Designing a minibinder for a phosphotyrosine protein phosphatase domain

How can a small protein cover a patch of hydrophobic side chains while accommodating the positive and negative charges around it? That is the problem posed by this site on a phosphotyrosine protein phosphatase I domain-containing protein from Pseudomonadota, where leucines, a tyrosine and the terminal methionine lie among arginines, aspartates and a lysine.

The target sequence is: MSPVPNVLFVSVENALRSQLAEACLRHVSKGRFNAFSCGMPGRVAPTVSPVALEVLHRAGMPIARLSPKSWDLFRVSGPTRMDFVISLDAETASEHPAWASQPELALWSYPPLLWTLTPITNRERRAEQVLLSLQRRIELLVSLHAKVKHRSELRSDLRDLAYM

The starting minibinder, 67 residues long, is: GKIDYSLLTPEEQKVFSKQPPNFIQKLIEIFIEENPDVLKDIGPESYSREFLRKFIAIFFDFPFLDQ

All structures and changes in binding described here are computed, and none has been checked by experiment.

Every residue mentioned with a number above 100 belongs to the target. At the start, the binder's second helix lays F23, K26, L27 and I30 against a surface that includes target L140, L144, L161 and M164, while its fourth helix and nearby loops add further contacts. Each trial is compared with the parent sequence, the best design so far, which changes only when a variant improves on it.

What happens when D61->L makes a binder loop residue hydrophobic? Predicted affinity holds about steady, so D61 stays. Aspartate and leucine both only graze target R136, which suggests that the added hydrocarbon finds little to cover.

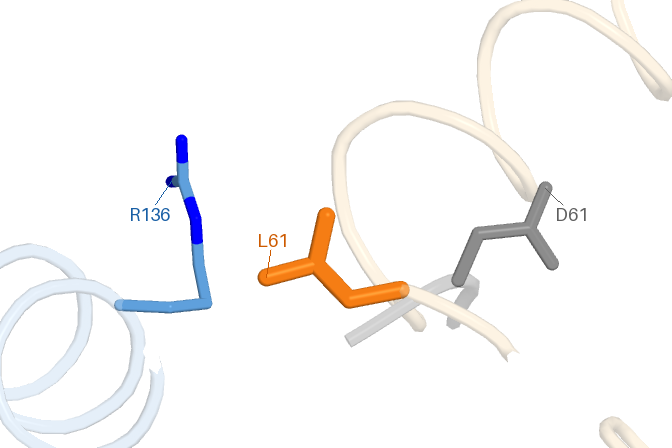
D61->L is shown near target R136, with the old side chain gray, the new one orange and target residues blue. Each close-up shows one of several predicted models, with close polar atoms joined by dashes; the text goes by what most predictions agree on, which may be fewer bonds.

How does F62->Q, next along that loop, fare? It leaves predicted affinity much the same and is not kept. Phenylalanine rests against target M164, whereas glutamine lies against R136, so one contact may compensate for the other.

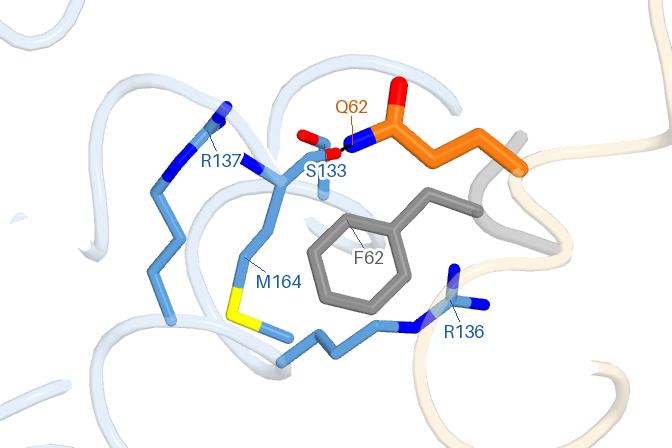
F62->Q is shown with target S133, R136, R137 and M164.

What does L27->N do in the second helix? Predicted affinity falls, and leucine stays. L27 sits against target L140 and M164, and a smaller, polar amide is probably a poor partner for those hydrocarbon-rich side chains. The variant cannot be placed reliably on the target, so its contacts are unknown.

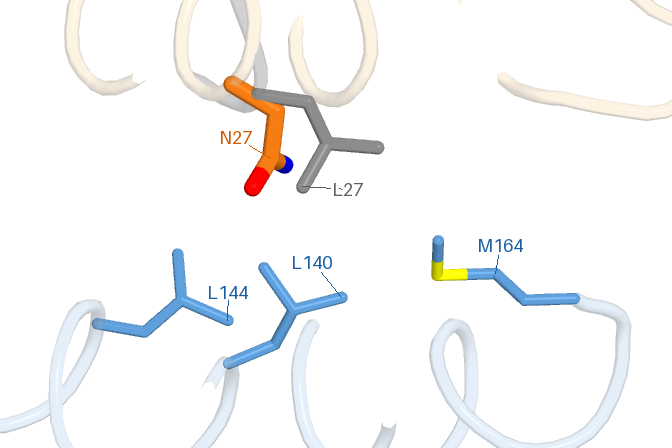
L27->N is laid onto the earlier design's pose beside target L140, L144 and M164.

What follows from F23->H in the same helix? Predicted affinity falls, so the substitution is dropped. Phenylalanine spans target D157, D160, L161 and M164. The variant has no dependable modelled position, but histidine's smaller, more polar ring plausibly cannot replace that broad nonpolar surface.

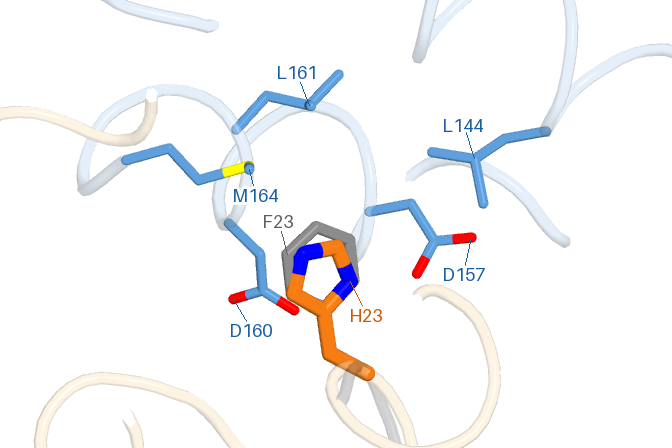
F23->H is laid onto the earlier design's pose among target L144, D157, D160, L161 and M164.

How does the design respond to L65->F in its tail? Predicted affinity hardly moves, and L65 remains. Leucine's contact with target Y110 gives way to a glancing one with Q129, while binder Q19 settles against target Y163. The tail seems to have no strong need for Y110.

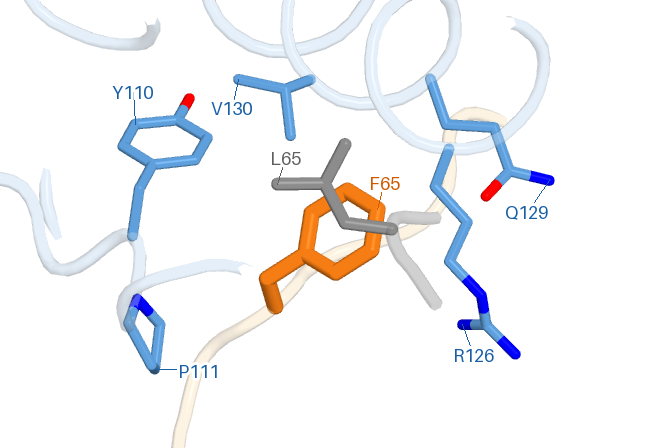
L65->F is shown with the old binder laid onto the new pose, near target Y110 and Q129.

What comes of an aromatic loop substitution, D61->Y? There is no clear change in predicted affinity, and the parent sequence stands. Aspartate's faint contact with target R136 disappears, and tyrosine finds no lasting partner.

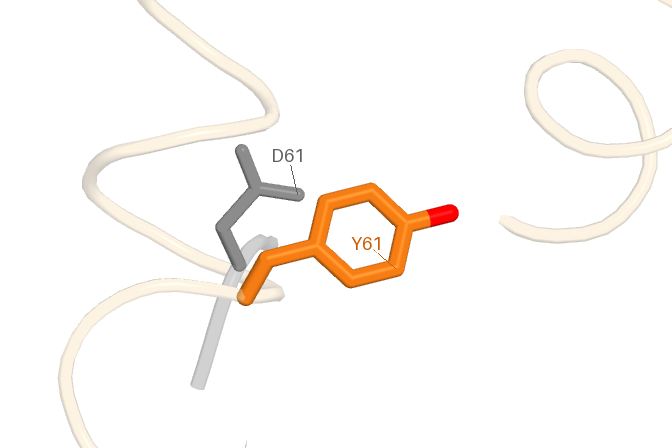
D61->Y is shown with no target residue close enough to be drawn.

What is the effect of Q19->M, in the loop before the second helix? Predicted affinity rises, and this variant becomes the parent sequence. Glutamine hydrogen-bonds to the backbone of target Y163. Methionine instead lies against that tyrosine, and binder P20 now meets it too. A flexible, nonpolar side chain suits an aromatic neighbor, and covering it may be worth more than a hydrogen bond that water could also supply.

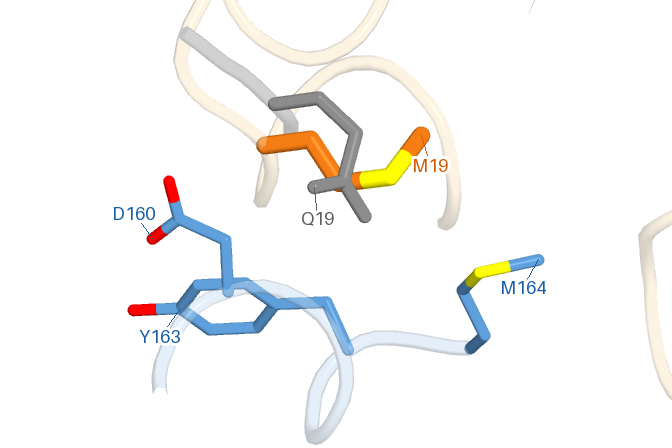
Q19->M is shown with target D160, Y163 and M164.

What if K26->A and L27->F are made together in the second helix? Predicted affinity falls sharply, and neither is kept. Alanine cannot reproduce lysine's salt bridge to target D157 and offers less surface to L144, while phenylalanine may crowd L140 and M164. No trustworthy arrangement of the complex emerges, and the trial cannot divide the blame.

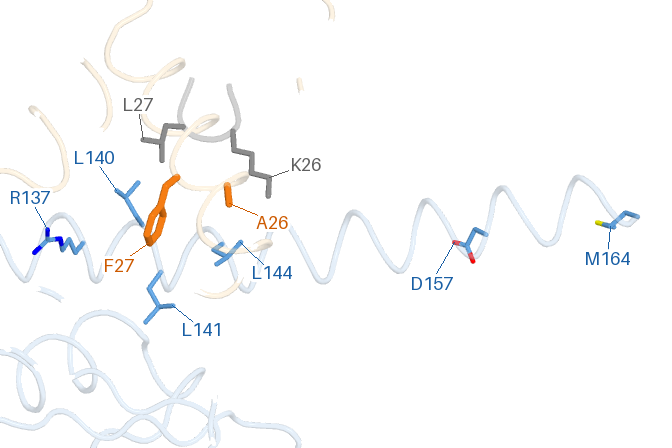
K26->A and L27->F are shown with target L140, L144, D157 and M164.

What does K26->E do alone? It brings a large fall in predicted affinity, so lysine stays. K26 lies along target L144 and pairs with D157, where glutamate would bring like charges together. Repulsion replacing attraction is a likely explanation, although the variant's placement is uncertain.

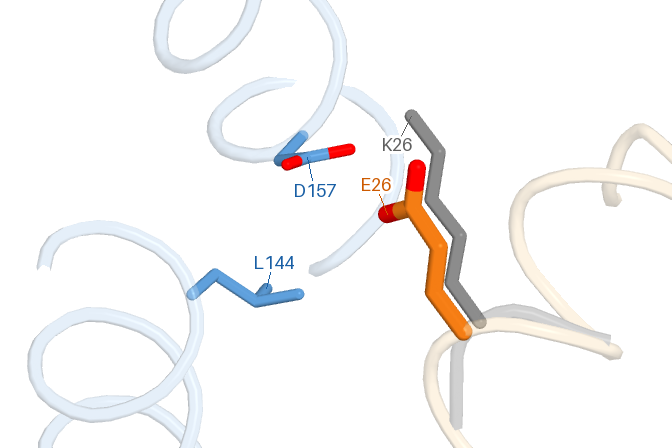
K26->E is shown beside target L144 and D157.

How does E34->S, farther along the helix, compare? Predicted affinity is about level, and E34 is retained. Its hydrogen bond to target S143 is lost, as is the contact of binder P20 with target Y163, so neither appears essential here.

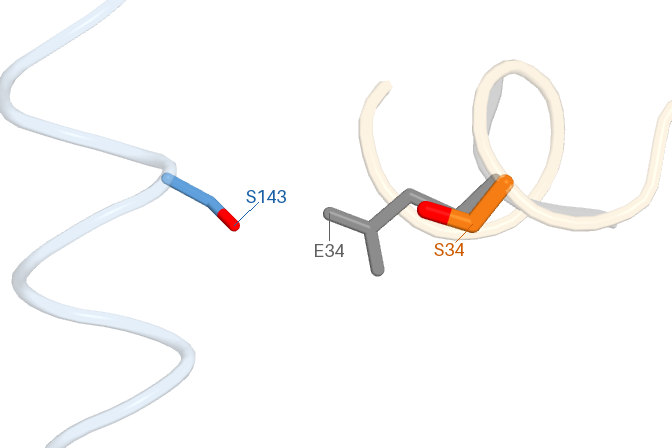
E34->S is shown beside target S143.

What results from the loop substitution P20->Q? Predicted affinity rises, and Q20 joins the parent sequence. Proline rests against target D160 and Y163, whereas the new residue makes a backbone hydrogen bond with D160. Binder M19 also reaches D160 and F23 reaches L144, though K26 fits less closely against D157. Removing proline's ring frees the backbone, which may let the loop settle better.

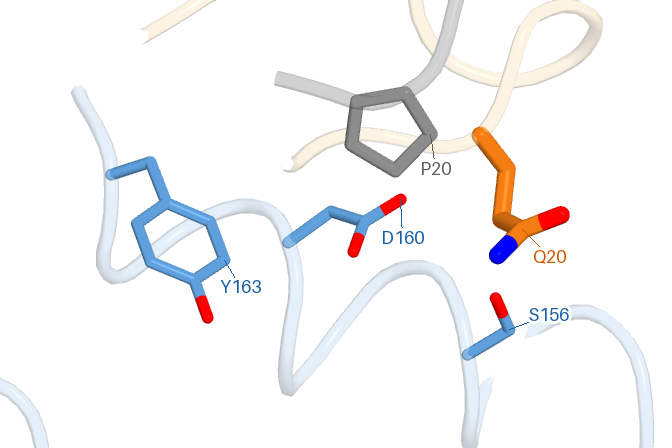
P20->Q is shown with target S156, D160 and Y163.

What does exchanging isomers, L27->I, do in the second helix? Predicted affinity rises, and isoleucine is carried forward. It keeps target L140 and M164 and adds L144. Elsewhere, binder V15 meets Y163, F59 makes a backbone hydrogen bond to R136, and the backbones of D61 and target M164 hydrogen-bond. Together with the asparagine result, this suggests that position 27 is sensitive to both hydrophobicity and shape.

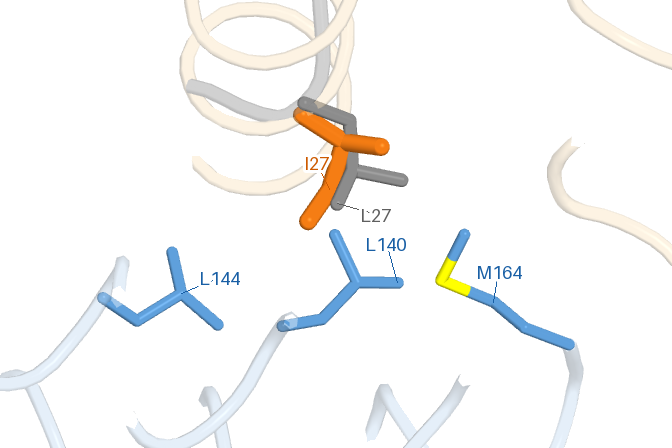
L27->I is shown among target L140, L144 and M164.

How do I58->V and F59->N fare together in the fourth helix? The pair raises predicted affinity, and both enter the parent sequence. Position 58 only brushes target R136 before and after. N59 gives up phenylalanine's contact with L140, keeps M164, and hydrogen-bonds to R136 in place of the earlier backbone bond. Binder E34 also gains a salt bridge to R136. Better polar partners for that arginine may explain the gain, but neither substitution is tested alone.

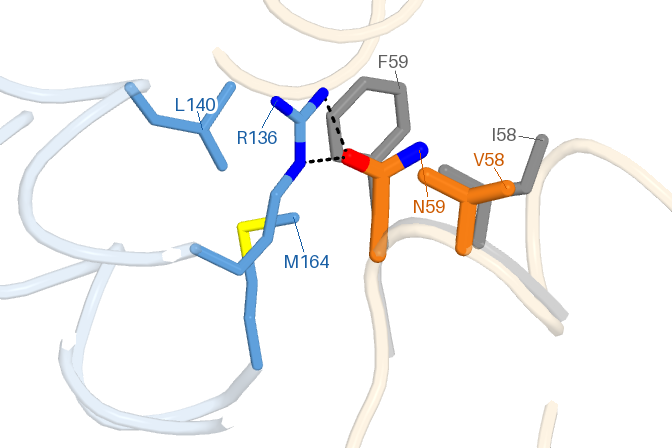
I58->V and F59->N are shown with target R136, L140 and M164.

What happens when V58->K adds a charge to that helix? Predicted affinity is essentially unchanged, and valine stays. Lysine makes fuller contact with target R136 but brings positive charges close together, so the effects may cancel.

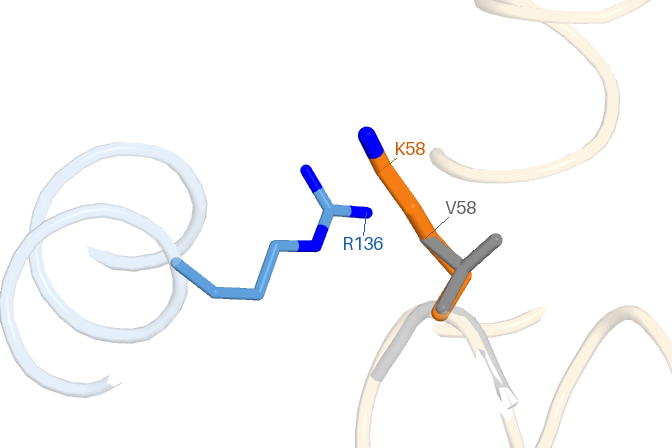
V58->K is shown beside target R136.

What about Q20->K in the loop combined with E33->D in the second helix? Predicted affinity stays about where it is, and neither is adopted. K20 keeps the backbone bond to target D160, adding a salt bridge there and a hydrogen bond to S156. The shorter D33 loses the salt bridge to target K147, which binder E29 takes up, and N59 leaves M164. Gains and losses may balance.

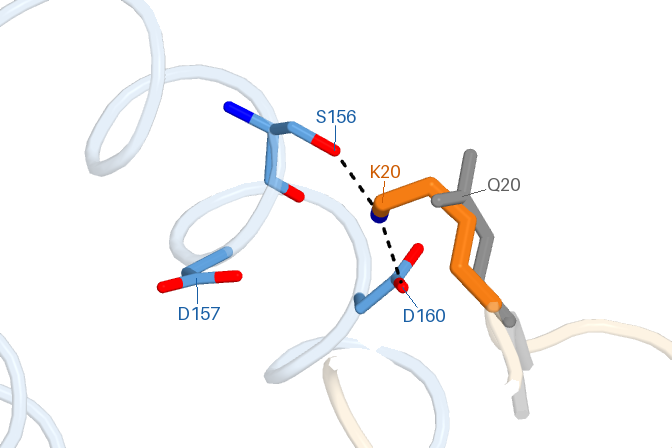
Q20->K is shown with target S156, D157 and D160.

How does the loop substitution D61->S turn out? It makes little difference to predicted affinity, so D61 remains. In this parent sequence, aspartate hydrogen-bonds to target S133, forms a salt bridge with R137 and shares a backbone bond with M164. Serine loses only the salt bridge, suggesting that this charge pair contributes little.

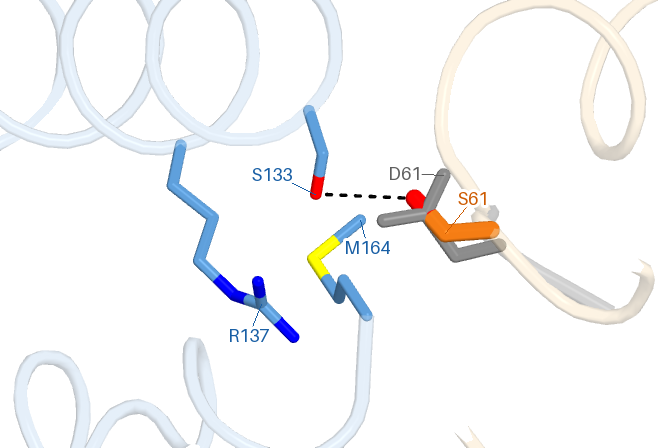
D61->S is shown with target S133, R137 and M164.

What does K18->Y do in the first helix? Predicted affinity is similar, and lysine is retained. Both residues lie against target Y163, and lysine's hydrocarbon stem apparently serves as well as a ring.

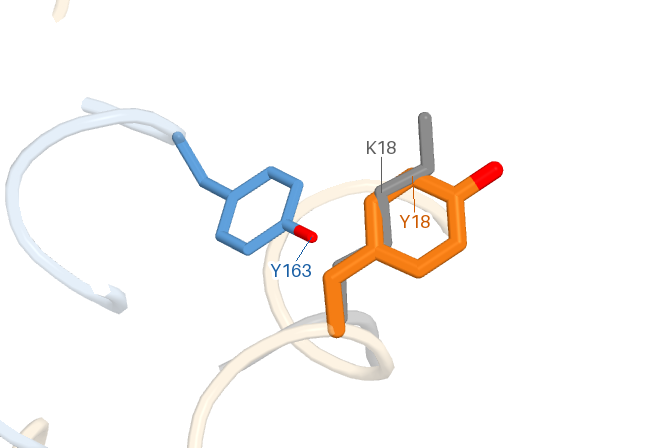
K18->Y is shown beside target Y163.

What follows from I30->W in the second helix? Predicted affinity falls, and isoleucine stays. I30 nestles among target L140, S143, L144 and K147, of which tryptophan keeps only L140. Binder E34 and N59 lose their bonds to R136, and N59 parts from M164. The bulky ring probably displaces neighboring parts of the interface.

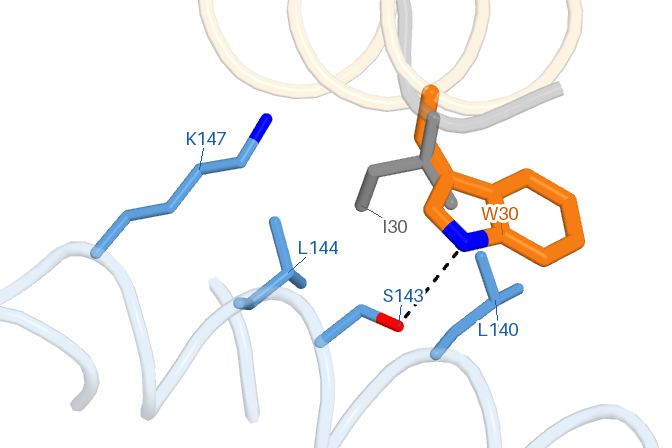
I30->W is shown among target L140, S143, L144 and K147.

What happens if M19->Q restores the original loop residue? Predicted affinity falls, so methionine is kept. Glutamine still touches target D160 but loses Y163, as does binder V15. N59 also loses target M164, although D61 gains contact there. With the earlier substitution in the opposite direction, this supports a preference for nonpolar contact at Y163.

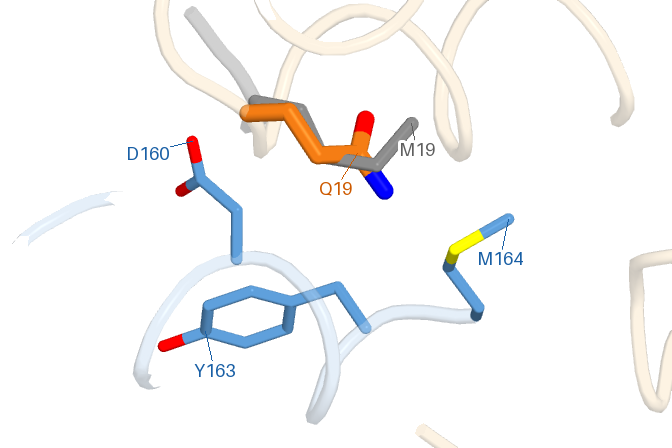
M19->Q is shown with target D160, Y163 and M164.

The best design carries Q19->M, P20->Q, L27->I, I58->V and F59->N. Its predicted affinity is far above that of the start, and its interface is modelled with confidence.

Its sequence is: GKIDYSLLTPEEQKVFSKMQPNFIQKIIEIFIEENPDVLKDIGPESYSREFLRKFIAVNFDFPFLDQ

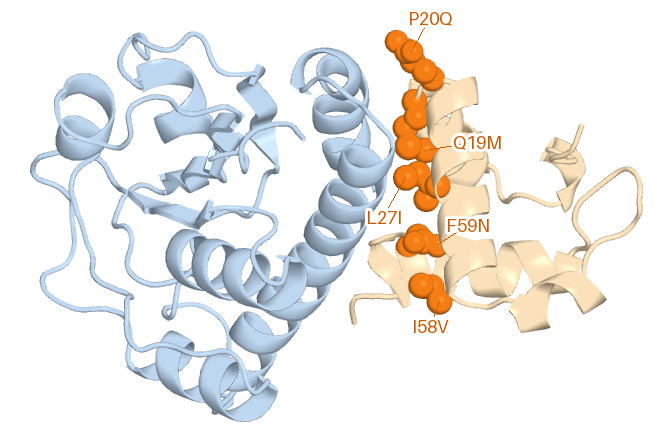
The whole final complex is shown with the target pale blue, the binder pale orange and side chains that differ from the start as orange spheres.

What, then, does this target want from a binder? The predictions favor a closely fitted hydrophobic helix face over target L140, L144, L161 and M164, with phenylalanine at binder position 23 and isoleucines at 27 and 30. Beside it, they favor lysine at 26 to pair with target D157, methionine at 19 to cover Y163, and a residue such as glutamine at 20 that allows a backbone hydrogen bond with D160. Polar partners for target R136, supplied by N59 and E34, also appear suitable, though that evidence comes from a paired substitution.

Binder positions 18, 58, 61, 62 and 65 tolerate the single substitutions tried without a predicted gain. The changes to avoid are polar replacements at 23 or 27, glutamine at 19, a negative charge at 26, the combination of K26->A with L27->F, and a side chain as bulky as tryptophan at 30.